# Shaping an antibody interface on an NTF2 domain

A surface that mixes aromatic rings, exposed backbone and charges of both signs asks a binder to bury nonpolar groups without leaving polar ones unpaired. The NTF2 domain of the putative G3BP-like protein of Schizosaccharomyces pombe poses this problem across a site built from helices, strands and loops. All structures and binding outcomes described here come from computation, and none from measurement.

Target sequence: IGWMFVQEYYTYLNKEPNRLHCFYTKKSTLIHGDEGESISLCHGQQEIHNKILDLDFQNCKVLISNVDSLASSNGGIVIQVLGEMSNKGKLSRKFAQTFFLAEQPNGYFVLNDIFRF

Starting antibody Fv: VH: QVQLQQSGPRLVRPSQTLSLTCAISGDSVNLRGYVWSWIRQSPSRGLEWLGRTVYRGRIRNDYAVSVKSRITVNPDTSRNQFTLQLNSVTPEDTALYYCARADRIREVMVGYYFDYWGQGTLVTVSS VL: QSALTQPASVSGSPGQSITISCTGTSSDVENLDSVNWYQQHPDKAPKVLLYEDDRRPSGVSSRFSGSKSGNTASLTISGLQAEDQADYHCSSFEDVTRWVFGGGTKLTVL

Backbone model:
Amino acid sequence: IGWMFVQEYYTYLNKEPNRLHCFYTKKSTLIHGDEGESISLCHGQQEIHNKILDLDFQNCKVLISNVDSLASSNGGIVIQVLGEMSNKGKLSRKFAQTFFLAEQPNGYFVLNDIFRF
Amino acid sequence: QVQLQQSGPRLVRPSQTLSLTCAISGDSVNLRGYVWSWIRQSPSRGLEWLGRTVYRGRIRNDYAVSVKSRITVNPDTSRNQFTLQLNSVTPEDTALYYCARADRIREVMVGYYFDYWGQGTLVTVSS
Amino acid sequence: QSALTQPASVSGSPGQSITISCTGTSSDVENLDSVNWYQQHPDKAPKVLLYEDDRRPSGVSSRFSGSKSGNTASLTISGLQAEDQADYHCSSFEDVTRWVFGGGTKLTVL
């Protein structure tokens, strides 16, 4: 599940970023920013969609160095990704991204997402 | 090709139990990867999802709040079918009842859609 | 109570475009998640037209398109044809365990 999710997520980020919000629901939360940056929480699929559009991913290439996954409460999964990404052909930047996947009837969705450079 | 064939009574008296069966052909009920649901339709309420059964390590059932106290959905893998039981019916349960299958769009994306539906069974609840 | 509101009816002439709206109406569904659209001809079961707001399954005409902005999703039918006369239903979910449908829209082709 962890490796499959990571592969799907970053493939969409690279190829169809305008659909990345389909991983999230109205109850989901997202933080995206630089280390130490004071930023507001995005709440719900629409705010997350708008944030992702504002990030303007264009041919964004991601190199994953680590993926760790742990089972958590109520069938949820915590996933931590360490890697580097290069957006718009610019120099790559290291990042850490933490997901919490919650269950739906026959699958999972992203309930929480924390991204920091 | 998958087909869903419904059977069951068309008239049920108030306070009795409505029982419908949905037989599956063209594929086996392996229960993996599919969500099996009952949906009803009436002029006053339109389409209304009632409940589902899905296999995910075990059988998992979920029901709409409006009927949760009265409904049971049961799979029967030996007969390749699933059933609806709705207890203590009233005339407000008069509707066209459908069974339907849904596949998840992706395991890690939100939602799915109902890709195969039964032919529908019009059930009247009256004295 | 329906968490999704659709107009009861819409009409159009052959060749025209029409749009059917689907709006979240309760505080619990104030922001819509992904929306599906179904077409239903008289005496037949619904058939999916769109999922994930605007994605078409194989075999669905490109005359059917979708969009979503905020709390409102829209189905647009271009090049209206007589066979498009049907009921149209939107669907989304109240939470990850419960799905809801709109009240339905009857399209009449004049």

Numbering is sequential along each chain. Binder residues carry the prefix VH or VL, and unprefixed residues belong to the target.

At the outset, CDR-H3 lies against the aromatic residues F5, Y12, F23 and Y108, while CDR-H2 meets E103 and the loop holding P105 and N106. VL forms salt bridges with E16, R19 and K26. This design is the first lead, and each step is compared with the current lead.

## Step 1: VH R52M, VL N31W and VL D33L

The predicted verdict on these substitutions is that they probably destabilize binding. VL W31 gains packing against H21, Q45, Q46 and H49, but VL L33 gives up the aspartate's salt bridge and hydrogen bond to K26, and VH M52 only grazes P105. The pose also shifts, so the added burial may not repay what is disturbed. The lead is unchanged.

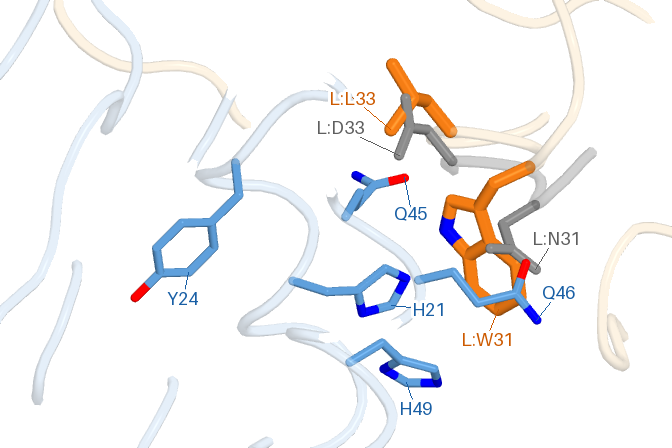
VL N31W and VL D33L near H21, Q45, Q46 and H49, with the old binder laid onto the new pose, old side chains gray, new ones orange and target residues blue. These views use one predicted model apiece and draw its polar contacts as dashes; the text follows the consensus of the predictions, so the two can differ.

## Step 2: VH R104K, VH V110P and VL T97D

Were the binder to take on these substitutions, predicted binding would hardly change. Proline has no amide hydrogen, and VH P110 trades a backbone hydrogen bond with C22 for packing against C22, F23 and F109. VL D97 reaches P105, while VH K104, like the arginine, only brushes N106. Gains and losses may cancel, and nothing is kept.

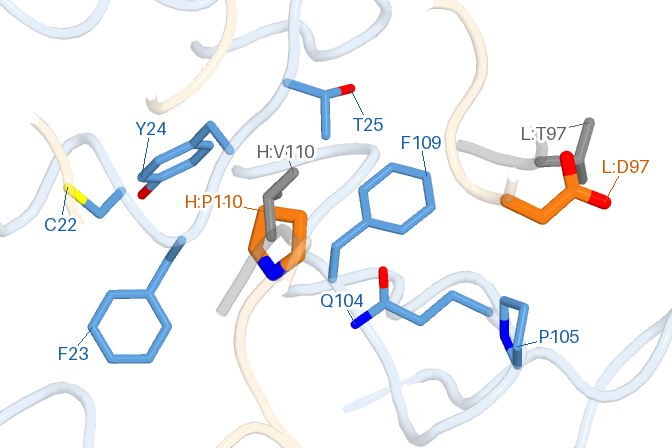
VH V110P and VL T97D with C22, F23, T25, P105 and F109.

## Step 3: VH V54L and VH M109F

This variant is predicted to bind about as well as the current lead, which stays. VH L54 settles against N106. VH F109 adds a backbone hydrogen bond with Y108 but loses the methionine's contact with Y12 and F23, apparently an even exchange.

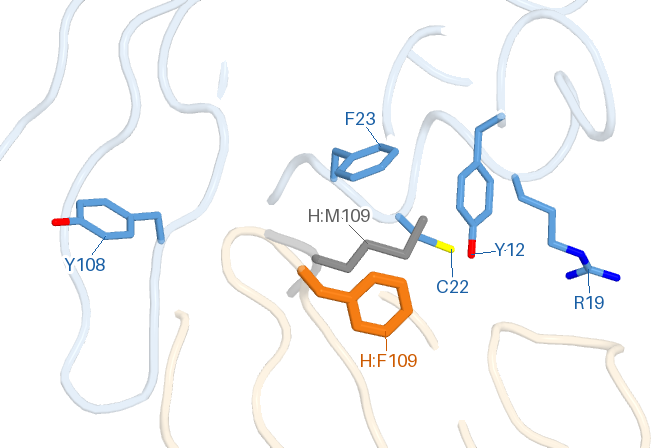
VH M109F with Y12, C22, F23 and Y108.

## Step 4: VL D33E and VL R55E

The computed effect of this pair is strongly detrimental, and it is discarded. No reliable pose emerges, so only the old contacts offer clues. Charge reversal at VL R55 would turn its salt bridge with E16 into repulsion, and lengthening VL D33 may spoil its fit against T25 and K26.

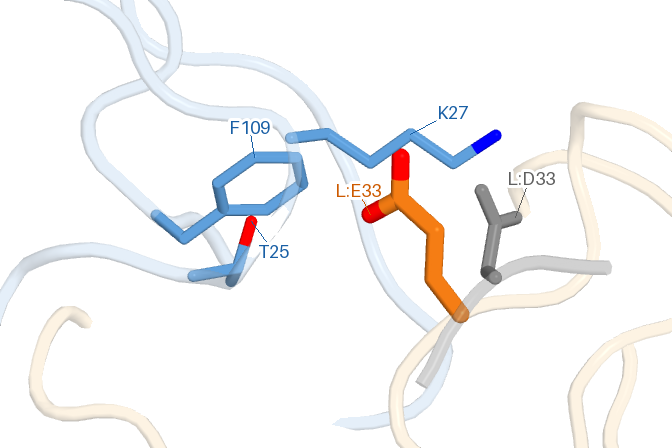
VL D33E near T25, K27 and F109, with the old binder laid onto the new pose.

## Step 5: VH R56K

The binder is changed by VH R56K, with no net effect on predicted binding. In CDR-H2, lysine preserves the salt bridge with E103 and hydrogen-bonds to the backbone of Q104 and G107, but lacks the arginine's broad packing. The positive charge may be what matters most here. The lead stands.

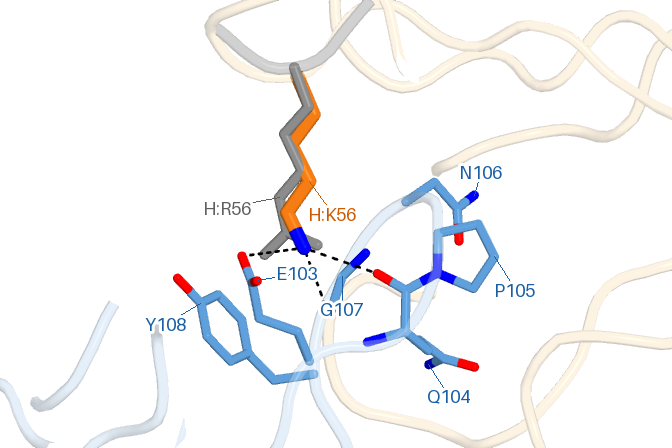
VH R56K with E103, Q104, G107 and Y108.

## Step 6: VH G33N

VH G33N appears detrimental to modelled binding and is dropped. Neither residue at this CDR-H1 position makes steady contact with the target, so direct contacts do not explain the result. Elsewhere, VH M109 loses its packing against C22, hinting at an indirect effect.

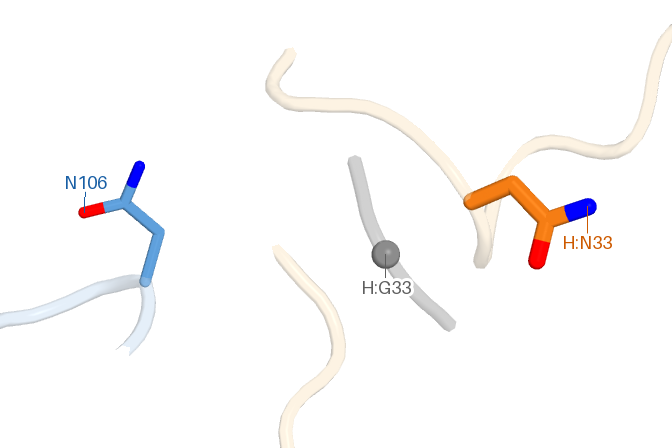
VH G33N with N106.

## Step 7: VH R56K, VL S34N and VL V96D

The predicted verdict on this combination is strong stabilization of binding, and it becomes the current lead. Where serine offered only a backbone hydrogen bond to Q45, VL N34 bonds to both Q45 and the backbone of C22, and rests against C22. VL D96 gives up the valine's packing against F109, while nearby VL E94 gains a salt bridge with K26.

Because VH R56K alone is neutral, the gain plausibly involves the VL substitutions, though their shares cannot be separated.

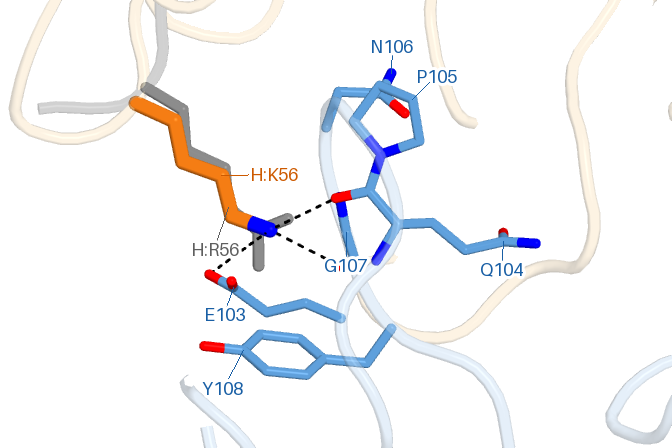
VH R56K in this combination, with E103, Q104 and G107.

## Step 8: VL T97D

Were the binder to adopt VL T97D alone, the expected result would be improved binding, so it is carried forward. The CDR-L3 aspartate lies against P105, where threonine had no lasting contact, and VH V108 gains packing against L101. Better fit seems the likely cause, since no salt bridge appears. In step 2, the accompanying substitutions or the earlier background may mask this benefit.

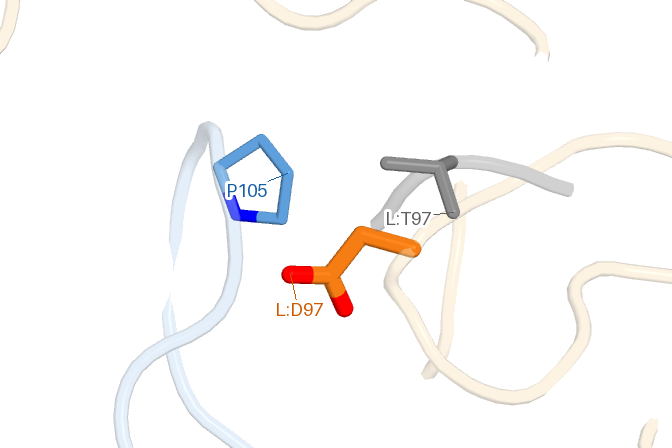
VL T97D near P105, with the old binder laid onto the new pose.

## Step 9: VH V110Y

The VH V110Y variant is predicted to bind far worse and is set aside. Valine sits against Y24 and T25, whereas tyrosine meets T25, Q104 and F109. Meanwhile VH V108 loses both F23 and F109, suggesting that the large ring displaces its neighbor. The tolerance of compact proline in step 2 fits this reading.

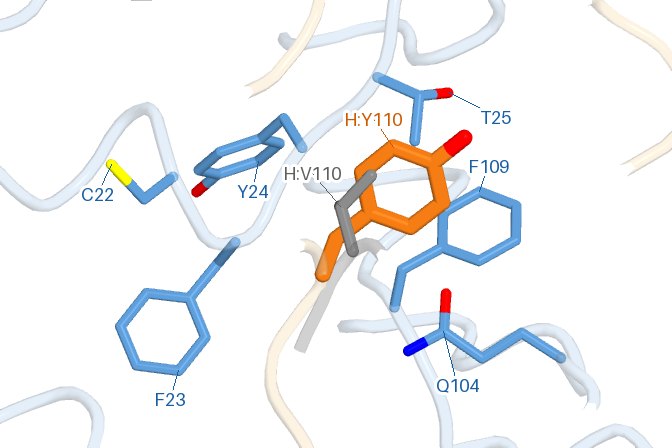
VH V110Y with F23, Y24, T25, Q104 and F109.

## Step 10: VH R104H

The effect of VH R104H on computed binding is probably detrimental, and the arginine stays. In the current lead it packs against and hydrogen-bonds to N106, which the shorter histidine scarcely reaches. Lysine seems tolerated in step 2, but that earlier lead has little contact here to lose.

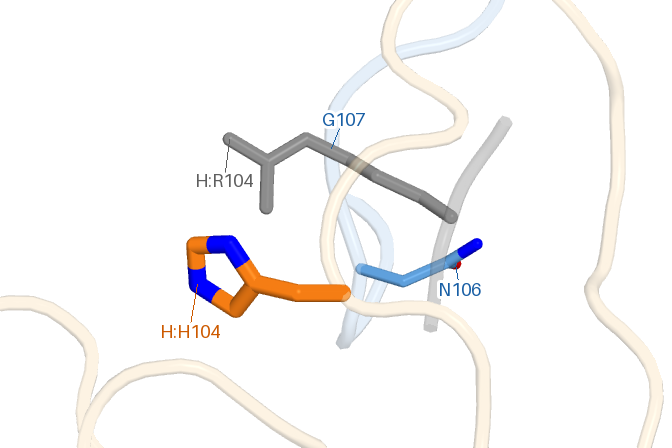
VH R104H with N106 and G107.

## Step 11: VH K56H and VL D97F

The binder is changed at both positions, and predicted impairment follows. VH H56 touches N106 but forfeits the E103 salt bridge and the hydrogen bonds to the Q104 and G107 backbone. VL F97 spreads from P105 onto T25, Q104 and F109, which apparently fails to compensate. Neither is retained.

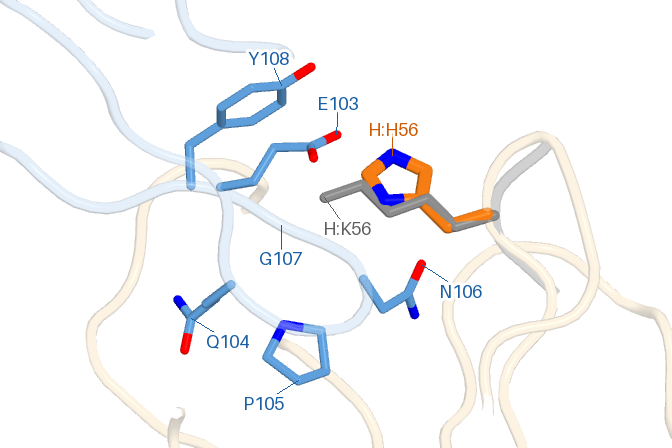
VH K56H with E103, Q104, N106 and G107.

## Step 12: VH R106G and VL N31D

This pair appears detrimental to modelled binding and is not adopted. Glycine removes the packing of VH R106 against E8 and F23 and may loosen CDR-H3, where VH E107 loses its backbone pairing with Y108. VL D31 exchanges a backbone hydrogen bond to K26 for bonds to the backbone of Q45 and Q46, and its own effect is unresolved.

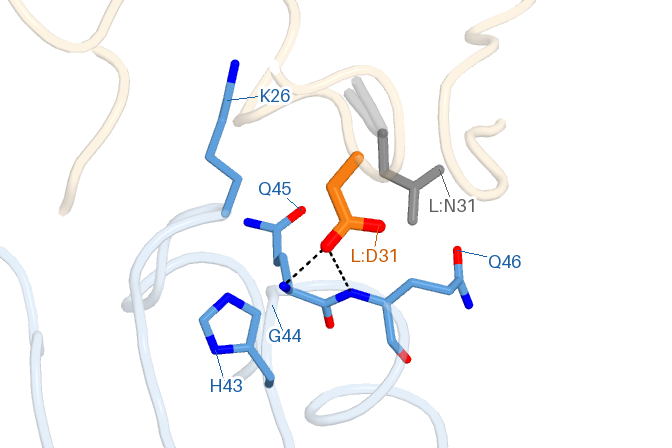
VL N31D with K26, G44, Q45 and Q46.

## Step 13: VH E107M and VH G111Q

The computed verdict on these CDR-H3 substitutions is destabilization of binding, leaving the lead in place. VH M107 gains M4 and a backbone hydrogen bond to E8 but no longer pairs with Y108. VH Q111 loses the glycine's backbone hydrogen bond to Q104, perhaps because a side chain hinders close approach.

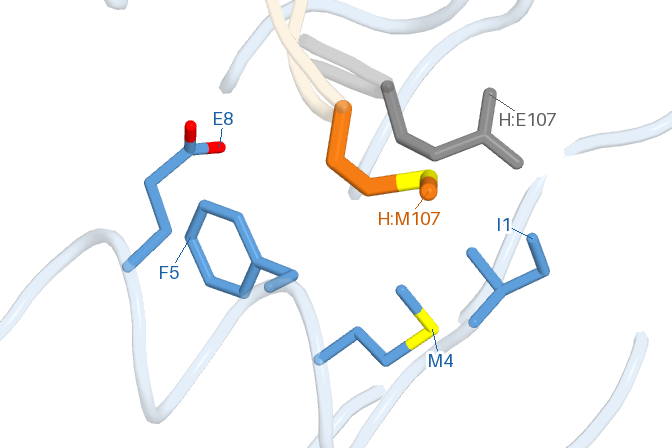
VH E107M with I1, M4, F5 and E8.

## Step 14: VH R52L, VL D53H and VL D95N

Were the binder to take on all three, a large loss of binding would be expected, and none is kept. The variant cannot be placed with confidence, so the cause is uncertain. VH R52 may be missed at P105, and VL D95, though only at the edge of K26 and K27, may supply useful electrostatic attraction. VL D53 only skims H21 in the current lead.

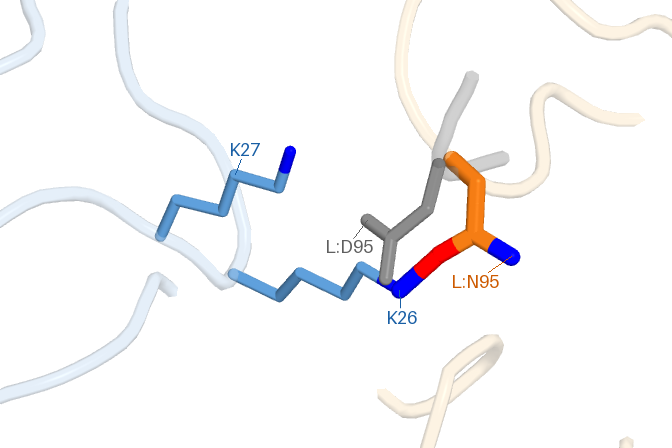
VL D95N with K26 and K27.

## Step 15: VH V54W and VH M109Y

This variant is predicted to bind better and becomes the current lead. VH W54 covers N106 as well as P105. VH Y109 keeps the backbone pairing with Y108, adds packing against Q104 and G107, and hydrogen-bonds to the backbone of N106.

Leucine and phenylalanine at these positions are jointly neutral in step 3. The broader indole, the tyrosine hydroxyl or both may make the difference, although the background also differs.

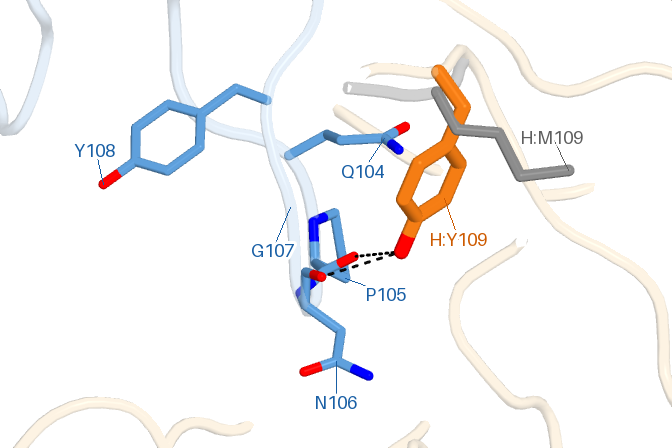
VH M109Y with Q104, N106, G107 and Y108.

## Step 16: VL N34S and VL F93K

The predicted effect of this pair is strongly detrimental, and the lead is retained. VL S34 still bonds to Q45 but loses the asparagine's hold on C22. VL K93 gives up the ring's packing against P105 and, despite a backbone hydrogen bond to K26, may bring like charges together. The result agrees with step 7 on the value of VL N34, without isolating it.

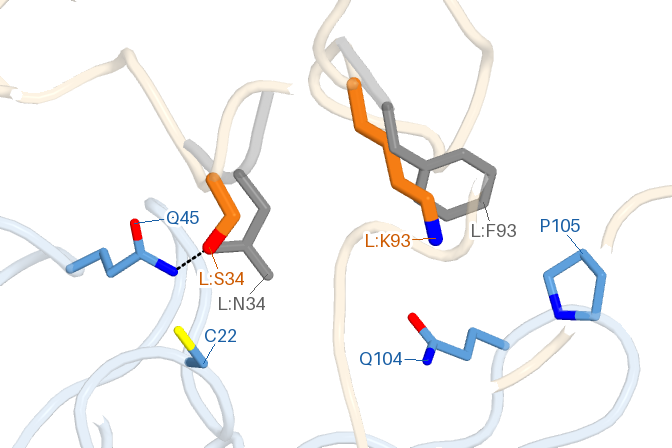
VL N34S and VL F93K with C22, Q45, Q104 and P105.

## The resulting design and what the target wants

The best design is that of step 15, which is predicted to bind far better than the start. It carries VH V54W, VH R56K, VH M109Y, VL S34N, VL V96D and VL T97D.

Final sequence: VH: QVQLQQSGPRLVRPSQTLSLTCAISGDSVNLRGYVWSWIRQSPSRGLEWLGRTWYKGRIRNDYAVSVKSRITVNPDTSRNQFTLQLNSVTPEDTALYYCARADRIREVYVGYYFDYWGQGTLVTVSS VL: QSALTQPASVSGSPGQSITISCTGTSSDVENLDNVNWYQQHPDKAPKVLLYEDDRRPSGVSSRFSGSKSGNTASLTISGLQAEDQADYHCSSFEDDDRWVFGGGTKLTVL

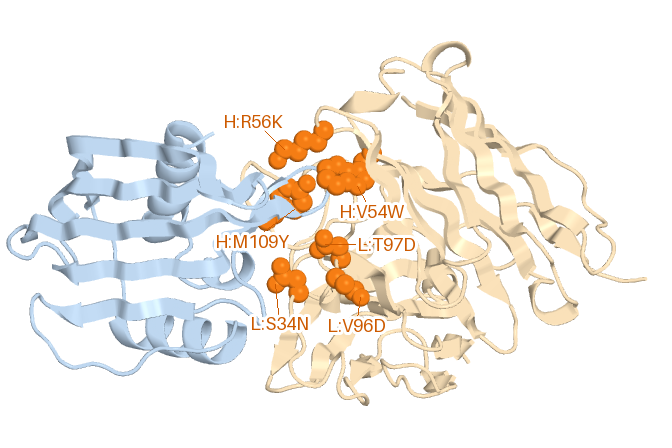
The whole final complex, with the target pale blue, the binder pale orange and side chains that differ from the start as orange spheres.

The predictions favor a compact nonpolar center, with VH V108 and VH V110 against F23 and F109, flanked by the long side chain of VH R106 and the close backbone approach of VH G111. Around Q104 to G107, they favor the aromatic pair VH W54 and VH Y109, a long hydrogen-bond donor at VH 104 and aspartate at VL 97. Either lysine or arginine serves at VH 56, opposite E103.

Along the polar rim, the favored designs use the amide of VL N34 to link C22 with Q45, face K26 and K27 with the acidic VL D33, VL E94 and VL D95, and pair VL R55 with E16.

The predictions most directly disfavor a bulky ring at VH 110 and asparagine in place of VH G33. On the less certain evidence of combined substitutions, they also discourage breaking the charge pairs, even in return for more nonpolar contact, and removing VH R52 or VL F93 from P105.